# Fitting a minibinder to ethanolamine kinase

The target was ethanolamine kinase from Heteroconchia, an enzyme of the family that phosphorylates ethanolamine for phospholipid synthesis. The site addressed by the binder was made mostly of strands and loops, with a short stretch of helix.

Target sequence: MIPDVVNVEITIDPLEIKRNSFNDSVLEVIKAVRPAWFAGGDVQDQVKCKEFTGGISNILFGYYQSWDDVVLMRVYGEGSGLMIDRDQEKINIQILHAAGRCAPLYGTFNNGVLYGFVQGVTLEVDTVRDEQIGKLIAQEMIELHKVKVPNQEVRSGLWKKMSRFLDLGPDEFADPETNKRYKETVKSKGELREELAMLQSHLEVLDSPVVFCHNDLLLKNILYDQDKGCVHFIDQEYAMYNYEHFDLGNHFCEYAGVDDVDFSRYPDRAHQLRWLRNYLELKAVDAGQPDTVTDQDVERCYVITNKFALAGHLFWGLWGLVQAKNSLIDFGFLEYAQMKLGEYFNRKEEFLALKLPE

Starting minibinder, 81 residues long: MDIGKKFIPTEEDVQATKELAKAARADPDSPEVKKAAADHYEKLKAAGAGNFLSFFGEEPEKLDANDLELLLEKLEDKKKK

The two are predicted to dock like this:
């Protein structure tokens, strides 16, 4: 049970909210978290709505009377509860909000949540590369990684989560053309199981610290807040204890973008060394140990980060297979999985061959 | 994106937004009003109004009267400082 938030035992029909964003079920849920908006009796004259179209797995609407109090309604995608512990997510949101790391949770309903709007401009393939933006991302990562979630063992969830995605993924597709593409372009579950075990053996020996990670730091989940001069992370539904270098490596993988994926955008060595030096120096200052970062520290971080970038591609590739099997959203999830798994195998030998400094 | 630039709305910004909101309410499907609203959005964005515009998304051609009225409220509140 999530204390101090309203829970409404209503299921929002995903098709009905898109057809009528002010249907009776929606209004009952909004009224529970904003009763004052209904005091005049004629809510449609007083409350406005905007649909947000940026999500690929959830439906998102914003309700408001004025710009300074927007209530976001997120209606969960079908089957997402197979991949995400929705009860733990709600606990995580409250802990993250208390730490100043995300917007408040206003309420819950059977298949979704109500939460605060975060102002800021989403990053793009060019703006993510800006050095000042990079320092802000690094600073927010450092603050996020200090968060402690009670009643959870501090152990990486990475391998268990990817094993779960593999189990949930397709053996085959009912549609013969889709199944042909799948069999021609994606290794079997057995082969991917062996690949997962091999990658685990290579990465566990690197001793990456286990911290509370976002795990999904793609460009659209990072907002630049110009008024405050900072960034905000959003969409923490995959947050869990994990390896620090997974958040770093996966973030670099996501320079490729989502809508028009281009893996050549993965940052080169020179960019990564500057970014990681800034990151390590900010961490050192935060720890009260300024001026302790060496070239060897930066090189070690670079090597470990690129090895964990492989885990980023494998993680989201396996995720894409689960979505291709189960999602009703027309996004091309099999093609997405093919791209991520393809890039994993494309960079595997190069990244695993990187040598830690002596 | 104008990193580090501080936005202060001018009287012209406020008045232009007010006129566009009125025009959009009077004729929601006008191509001329939609173009003018999109041009106004881009002018504000270039002037550093990114946070003011973040709620309205990246498709300024879809701004409607509700959006413009909300933008007007935000600009008026900022100008009162």
């Amino acid at each position: 049970m999530i204390p101090d938030v309203v829970n409404v035992e209503i299921t929002i029909d995903p098709l009905e909210i898109k057809r009528n964003s002010f249907n009776d079920s929606v209004l009952e849920v909004i009224k529970a978290v904003r009763p004052a908006w209904f005091a005049g009796g004629d809510v449609q004259d007083q409350v406005k709505c905007k649909e947000f179209t940026g999500g690929i797995s959830n439906i998102l609407f914003g309700y408001y009377q004025s710009w300074d109090d927007v209530v976001l309604m997120r209606v969960y995608g079908e089957g997402s509860g197979l991949m995400i512990d929705r009860d733990q997510e709600k606990i995580n949101i409250q802990i993250l909000h208390a730490a100043g790391r995300c917007a408040p949770l206003y309420g819950t309903f059977n298949n979704g949540v109500l939460y605060g709007f975060v102002q800021g401009v989403t990053l793009e393939v060019d703006t993510v590369r800006d050095e000042q933006i990079g320092k802000l991302i690094a600073q927010e990562m450092i603050e996020l990684h200090k968060v402690k979630v009670p009643n959870q063992e501090v152990r990486s969830g990475l391998w268990k989560k990817m094993s779960r995605f593999l189990d949930l993924g397709p053996d085959e597709f009912a549609d013969p053309e889709t199944n042909k593409r799948y069999k021609e372009t994606v290794k079997s579950k057995g082969e991917l199981r062996e690949e997962l075990a091999m990658l685990q053996s290579h990465l566990e020996v690197l001793d990456s610290p286990v911290v509370f990670c976002h795990n999904d730091l793609l460009l659209k989940n990072i907002l630049y807040d110009q008024d405050k001069g900072c960034v905000h992370f959003i969409d923490q539904e995959y947050a869990m204890y994990n390896y620090e270098h997974f958040d770093l490596g996966n973030h670099f993988c996501e320079y490729a973008g989502v809508d028009d994926v281009d893996f050549s955008r993965y940052p080169d060595r020179a960019h990564q060394l500057r970014w990681l030096r800034n990151y390590l120096e900010l961490k050192a200052v935060d720890a009260g140990q300024p001026d302790t970062v060496t070239d060897q520290d930066v090189e070690r971080c670079y090597v470990i980060t690129n090895k964990f970038a492989l885990a980023g591609h494998l993680f989201w590739g396996l995720w894409g297979l689960v979505q291709a099997k189960n999602s009703l959203i027309d996004f091309g999830f099999l093609e997405y999985a093919q791209m991520k798994l393809g890039e994993y195998f494309n960079r595997k030998e190069e990244f695993l061959a990187l040598k830690l400094p002596e | 994106m104008d990193i580090g630039k501080k936005f202060i709305p001018t009287e012209e910004d406020v008045q232009a937004t007010k006129e566009l909101a009125k025009a959009a309410r009077a004729d929601p499907d006008s191509p001329e009003v939609k173009k003018a609203a999109a041009d106004h959005y881009e002018k504000l964005k270039a002037a550093g109004a990114g946070n003011f515009l973040s709620f309205f998304g990246e498709e300024p051609e879809k701004l409607d009267a509700n959006d413009l009225e909300l933008l007007l409220e935000k600009l008026e509140d900022k100008k009162k400082k």

One part of the site combined the target's F52, Y64, W67, V70 and F117 with the lysines K48 and K50, and met the binder's third and fourth helices. Another, the largely polar stretch from target Y224 to D227, met the third helix and the N-terminal loop.

All structures and effects described here came from computational predictions of the interface, and none was measured. Each variant was made from the best design so far, called the reference, and compared with it. Mutations always refer to the binder.

## Helix 3 and the N-terminal loop

Engineered into the starting design, G50A greatly tightened predicted binding. The glycine in helix 3 had only grazed target V121 and Q226, and the alanine still just brushed V121. Elsewhere, binder N51 settled against target Q119, while hydrogen bonds to target Y224 and Q226 were lost. These shifts hardly explained so large a gain. Alanine favors a helix more than glycine does, so it may have steadied this segment. The variant became the reference.

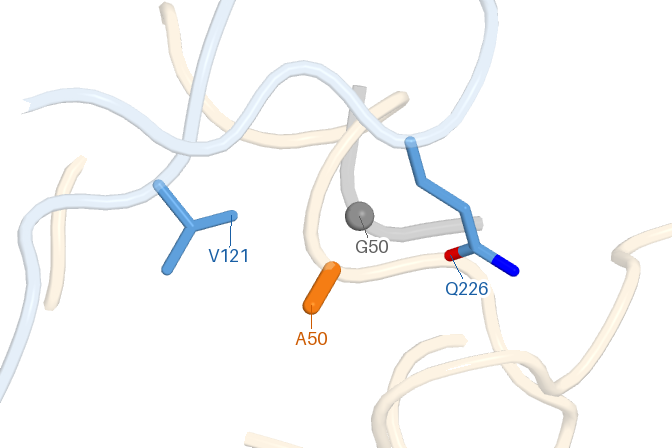
G50A beside target V121 and Q226, with the old side chain in gray, the new one in orange and target residues in blue. Each close-up shows one of several predicted models, with close polar atoms joined by dashes; the text goes by what most predictions agree on, which may be fewer bonds.

Incorporating G4H left the computed affinity about the same. In the reference, this loop glycine made only glancing contact with target Y224 and Q226. Histidine hydrogen-bonded to target D130, Q132 and Y224, and its backbone bonded to Q226. Polar groups give up bonds to water when they pair, which may be why the richer network brought no net gain. Glycine stayed.

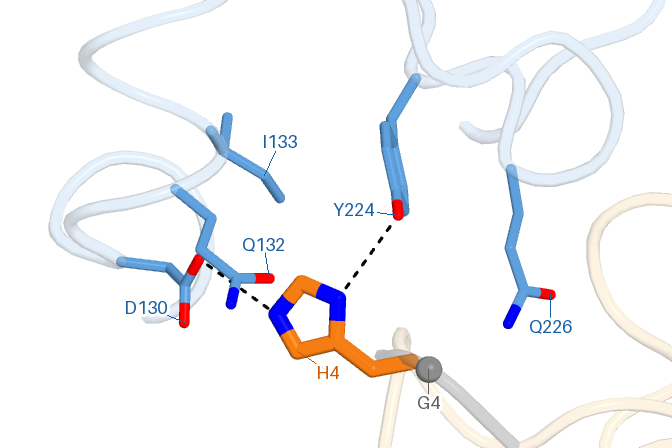
G4H with target D130, Q132, I133, Y224 and Q226.

## Helix 4 along target W67 and K48

K74N/D77A yielded a binder predicted to grip the target far less firmly than the reference. Both original helix 4 residues had rested against target W67, with K74 also hydrogen-bonding to target Q119 and D77 to W67 itself. The shorter asparagine kept the tryptophan contact but lost Q119, and alanine made no lasting contact. Losing those polar links probably hurt, although the cost could not be divided between the mutations.

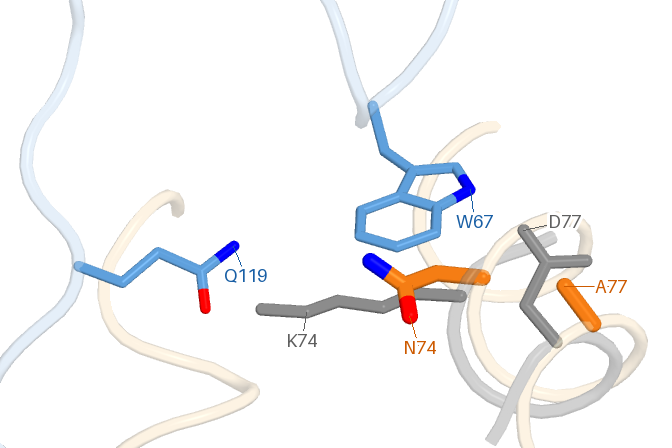
K74N/D77A with target W67 and Q119.

Introduced into the reference, N66I loosened modelled binding severely. The asparagine, early in helix 4, had lain against target K48. The isoleucine could not be placed reliably, so there were no new contacts to explain the loss.

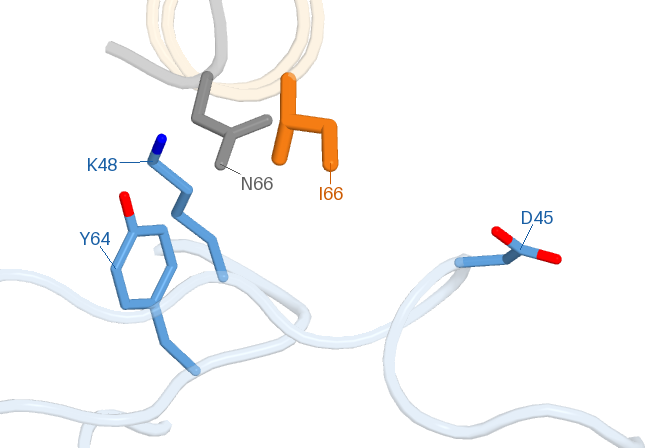
N66I near target D45, K48 and Y64.

Incorporating N66D/K74M reduced the predicted affinity. An aspartate might seem a natural partner for target K48, but D66 formed no stable contact with the target. Methionine preserved the packing against target W67, though its nonpolar side chain could not replace the lysine's hydrogen bond to target Q119. Either loss could have contributed.

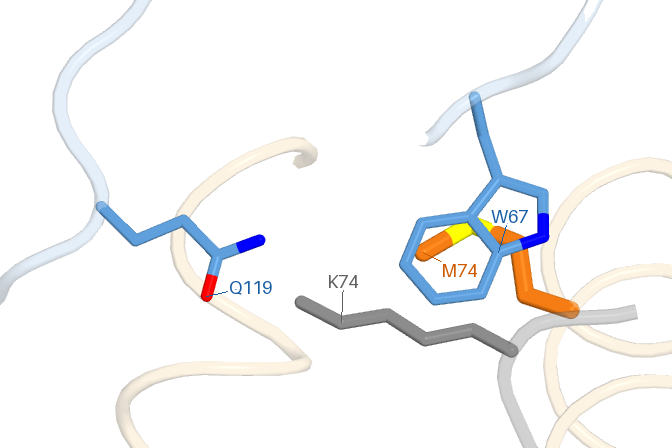
K74M with target W67 and Q119.

K74H on its own gave a binder expected to hold the target less firmly. Histidine both packed against target W67 and hydrogen-bonded to it, and binder E69 gained a salt bridge to target K48. However, binder positions 74 and 51 both lost touch with target Q119, and the backbone of binder K5 let go of target Q226. In this setting, the new contacts apparently did not repay the old ones.

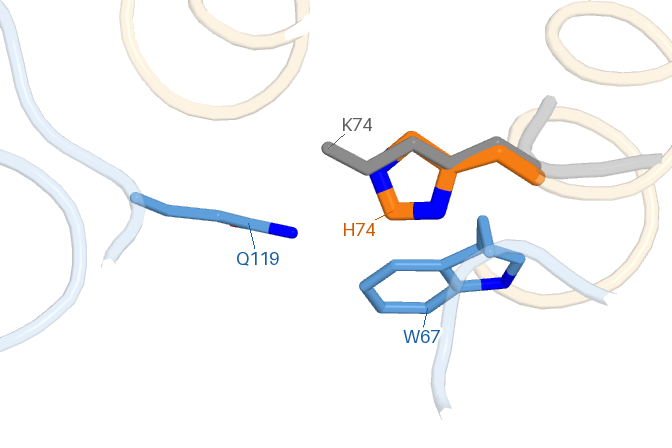
K74H beside target W67 and Q119.

## The aromatic patch and its edges

Built into the reference, F55I sharply weakened predicted binding. From helix 3, the phenylalanine had reached across target K50, F52, Y64, V70 and F117. Isoleucine retained only V70 and F117, and a new hydrogen bond from binder E58 to target T122 did not rescue the variant. Being hydrophobic was evidently not enough: this patch seemed to need the reach and flat face of a ring.

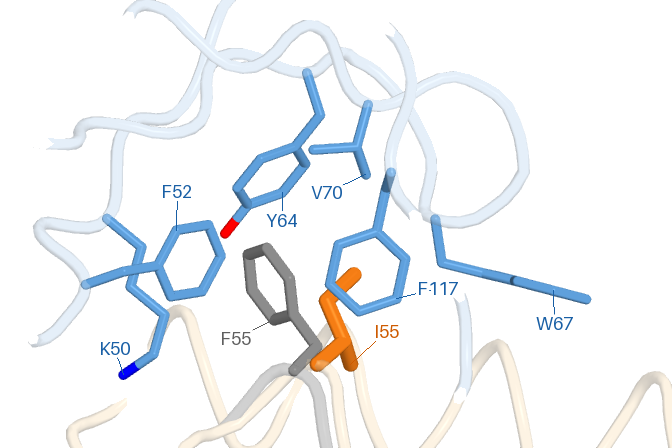
F55I among target K50, F52, Y64, W67, V70 and F117.

Incorporating N66K greatly reduced the computed affinity. The contact with target K48 disappeared, and further along helix 4, binder L70 came away from target S66. Repulsion between lysines was conceivable, but variants with neutral isoleucine and acidic aspartate had also fallen behind. A better inference was that asparagine's small, uncharged, polar side chain particularly suited this spot.

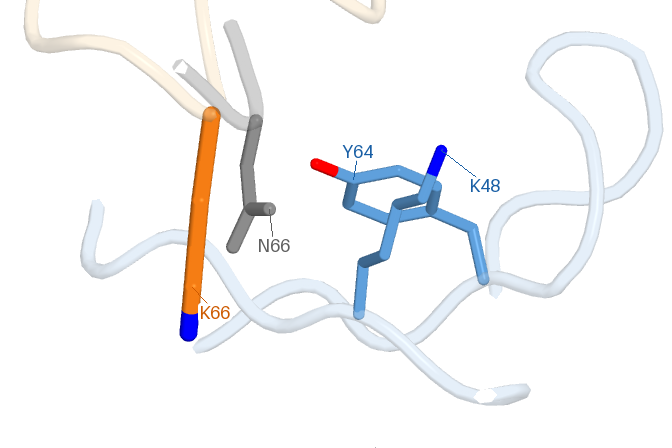
N66K with target K48 and Y64.

D77I produced a binder with a weaker predicted grip. The aspartate in helix 4 had packed against target W67 and hydrogen-bonded to it, whereas isoleucine scarcely reached it. Tryptophan offers a hydrogen bond donor as well as a greasy surface, and from this position a polar partner appeared to make better use of it.

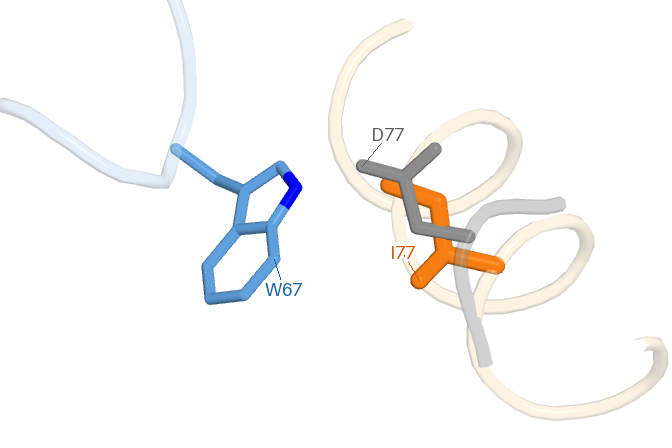
D77I beside target W67.

Engineered together, F55Y/E59Q loosened modelled binding drastically. Binder F55 had covered the aromatic patch, while E59, in the following loop, had no persistent target contact. Neither replacement could be positioned with confidence. The tyrosine hydroxyl may have been hard to accommodate among nonpolar neighbors, but the structure could not confirm that or exclude an effect of E59Q.

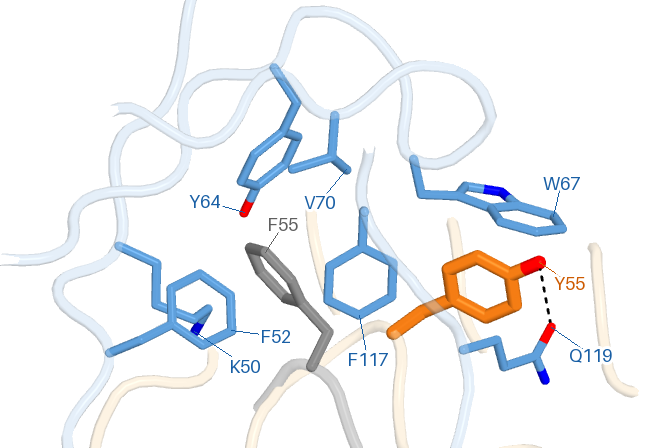
F55Y with target K50, F52, Y64, W67, V70, F117 and Q119.

## Around the polar stretch at target D225

Incorporating N51S/K74H boosted the predicted affinity. In helix 3, N51 had hydrogen-bonded to target D225 and D227 and leaned on Q119, D225 and Q226. The smaller serine kept the D225 bond and engaged the backbone of target Q226 and D227. H74 again bonded to target W67. Meanwhile, binder K78 gained a salt bridge to target D227, binder G4 regained its backbone bond to target Y224, and binder D77 left W67.

Since K74H alone had been unfavorable, the serine made the difference, perhaps because its short hydroxyl-bearing side chain fitted the target loop more closely. Whether it would have helped without H74 was not tested. Both mutations joined G50A in the new reference.

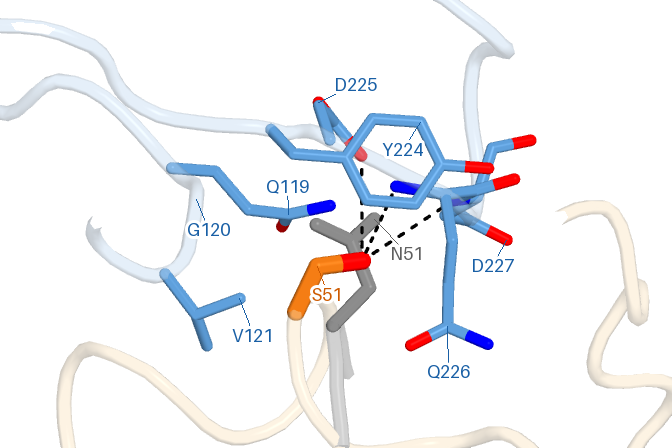
N51S with target Q119 to V121 and Y224 to D227.

A50H/L70V yielded a binder modelled to grip far less firmly than this new reference. Histidine, like alanine, only skimmed target V121 and Q226, but neighboring binder S51 lost its bond to target D225. In helix 4, valine kept target Y64 and W67 and traded S66 for K48. Both replacements favor helices less than the residues they displaced, so either might have unsettled the binding face.

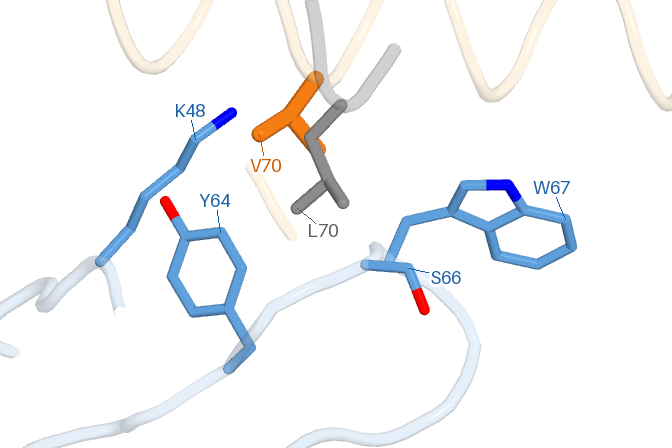
L70V with target K48, Y64, S66 and W67.

Placed in the reference, F52Y loosened predicted binding. The binder's F52, in helix 3, made only marginal contact with target Q119 and D227, and tyrosine did the same. The visible change was next door, where binder S51 lost its hydrogen bond to target D225, suggesting an indirect cost of the added hydroxyl.

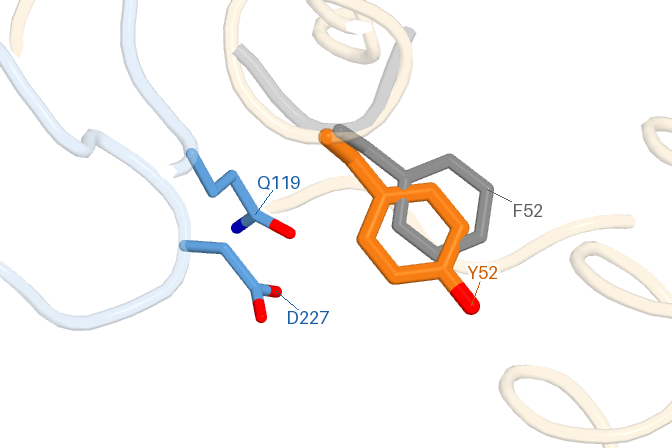
Binder mutation F52Y near target Q119 and D227.

Incorporating S51Q/S54G cut the expected affinity steeply. Glutamine maintained the hydrogen bonds to target D225 and the backbone of Q226 and D227. One helical turn away, glycine gave up the packing and hydrogen bond that S54 had made with the backbone of target G120. That loss, a more flexible helix 3 and the longer side chain at position 51 were all plausible causes, and this variant did not separate them.

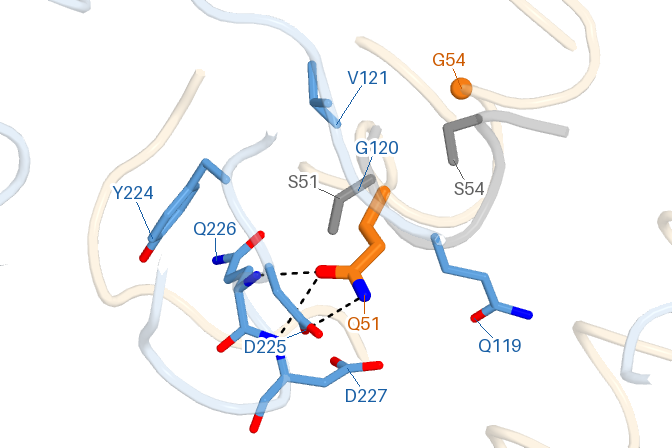
S51Q/S54G with target Q119 to V121 and Y224 to D227.

## The binder loops facing target Y224 and Q226

G48S gave a binder with a far weaker computed grip. This glycine, in the loop before helix 3, had hydrogen-bonded through its backbone to target Q226. Serine only brushed Q226, and binder S51 lost its bonds to target D225, Q226 and D227, while S51 and S54 formed new backbone bonds to target G120. Glycine permits backbone angles that other residues resist, so replacing it probably reshaped the loop and shifted the helix.

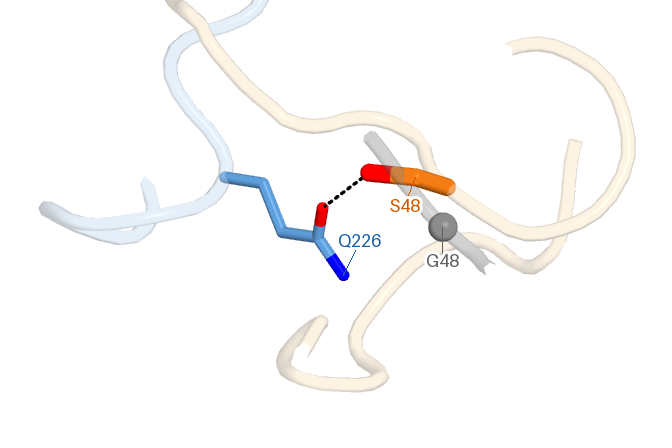
G48S beside target Q226.

Engineered into the reference, G4Y/E73T weakened predicted binding. In the N-terminal loop, tyrosine hydrogen-bonded to target D130 and lay against Q132, but the backbone bond from position 4 to target Y224 was gone. Binder I3 took over that bond while losing its packing against target I133 and Y224. In helix 4, threonine lost the glutamate's contact with target S66 and its bond to the backbone of W67. The cost could have arisen at either site, and the reference was kept.

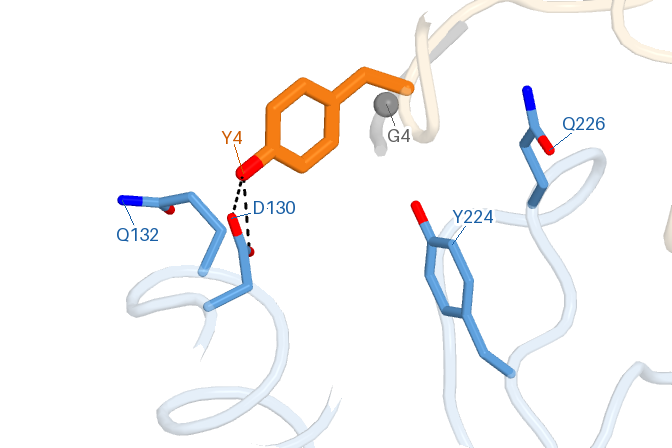
G4Y with target D130, Q132, Y224 and Q226.

## The whole interface

The best design overall was G50A/N51S/K74H. It was predicted to bind far better than the starting design, with a confidently modelled interface.

Final sequence: MDIGKKFIPTEEDVQATKELAKAARADPDSPEVKKAAADHYEKLKAAGAASFLSFFGEEPEKLDANDLELLLEHLEDKKKK

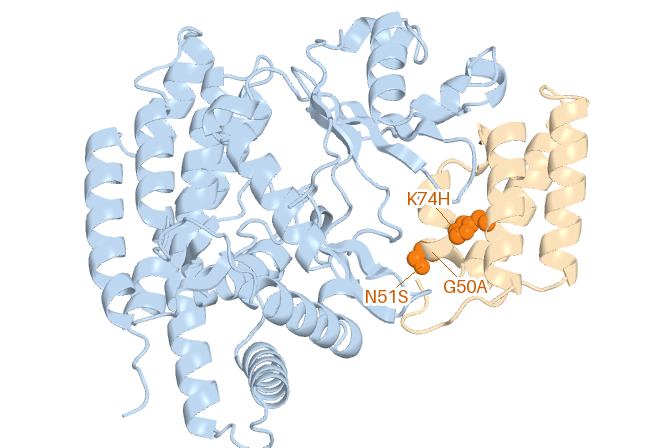
The whole final complex, with the target in pale blue, the binder in pale orange and the side chains changed by G50A/N51S/K74H as orange spheres.

For the target's aromatic patch, the predictions favored phenylalanine at binder position 55, with L70 lying against target Y64 and W67. Polar binder residues bordered this contact: N66 against target K48, D67 paired with target K50, and E73 and H74 bonding to target W67. Histidine at 74 came out ahead only alongside S51.

For the target's polar loops, the predictions favored small residues. Binder G48 and A50 probably set up helix 3 so that S51 could bond to target D225 and the adjoining backbone, with S54 reaching target G120. Binder K78 added a salt bridge to target D227, and the N-terminal loop contributed I3 packing and backbone bonds to target Y224 and Q226.

The predictions argued against adding a side chain at binder position 48, removing the ring at 55, replacing the asparagine at 66, or using tyrosine at 52 or isoleucine at 77. Extra hydrogen bonds alone, as with histidine at position 4, were not enough to improve modelled binding.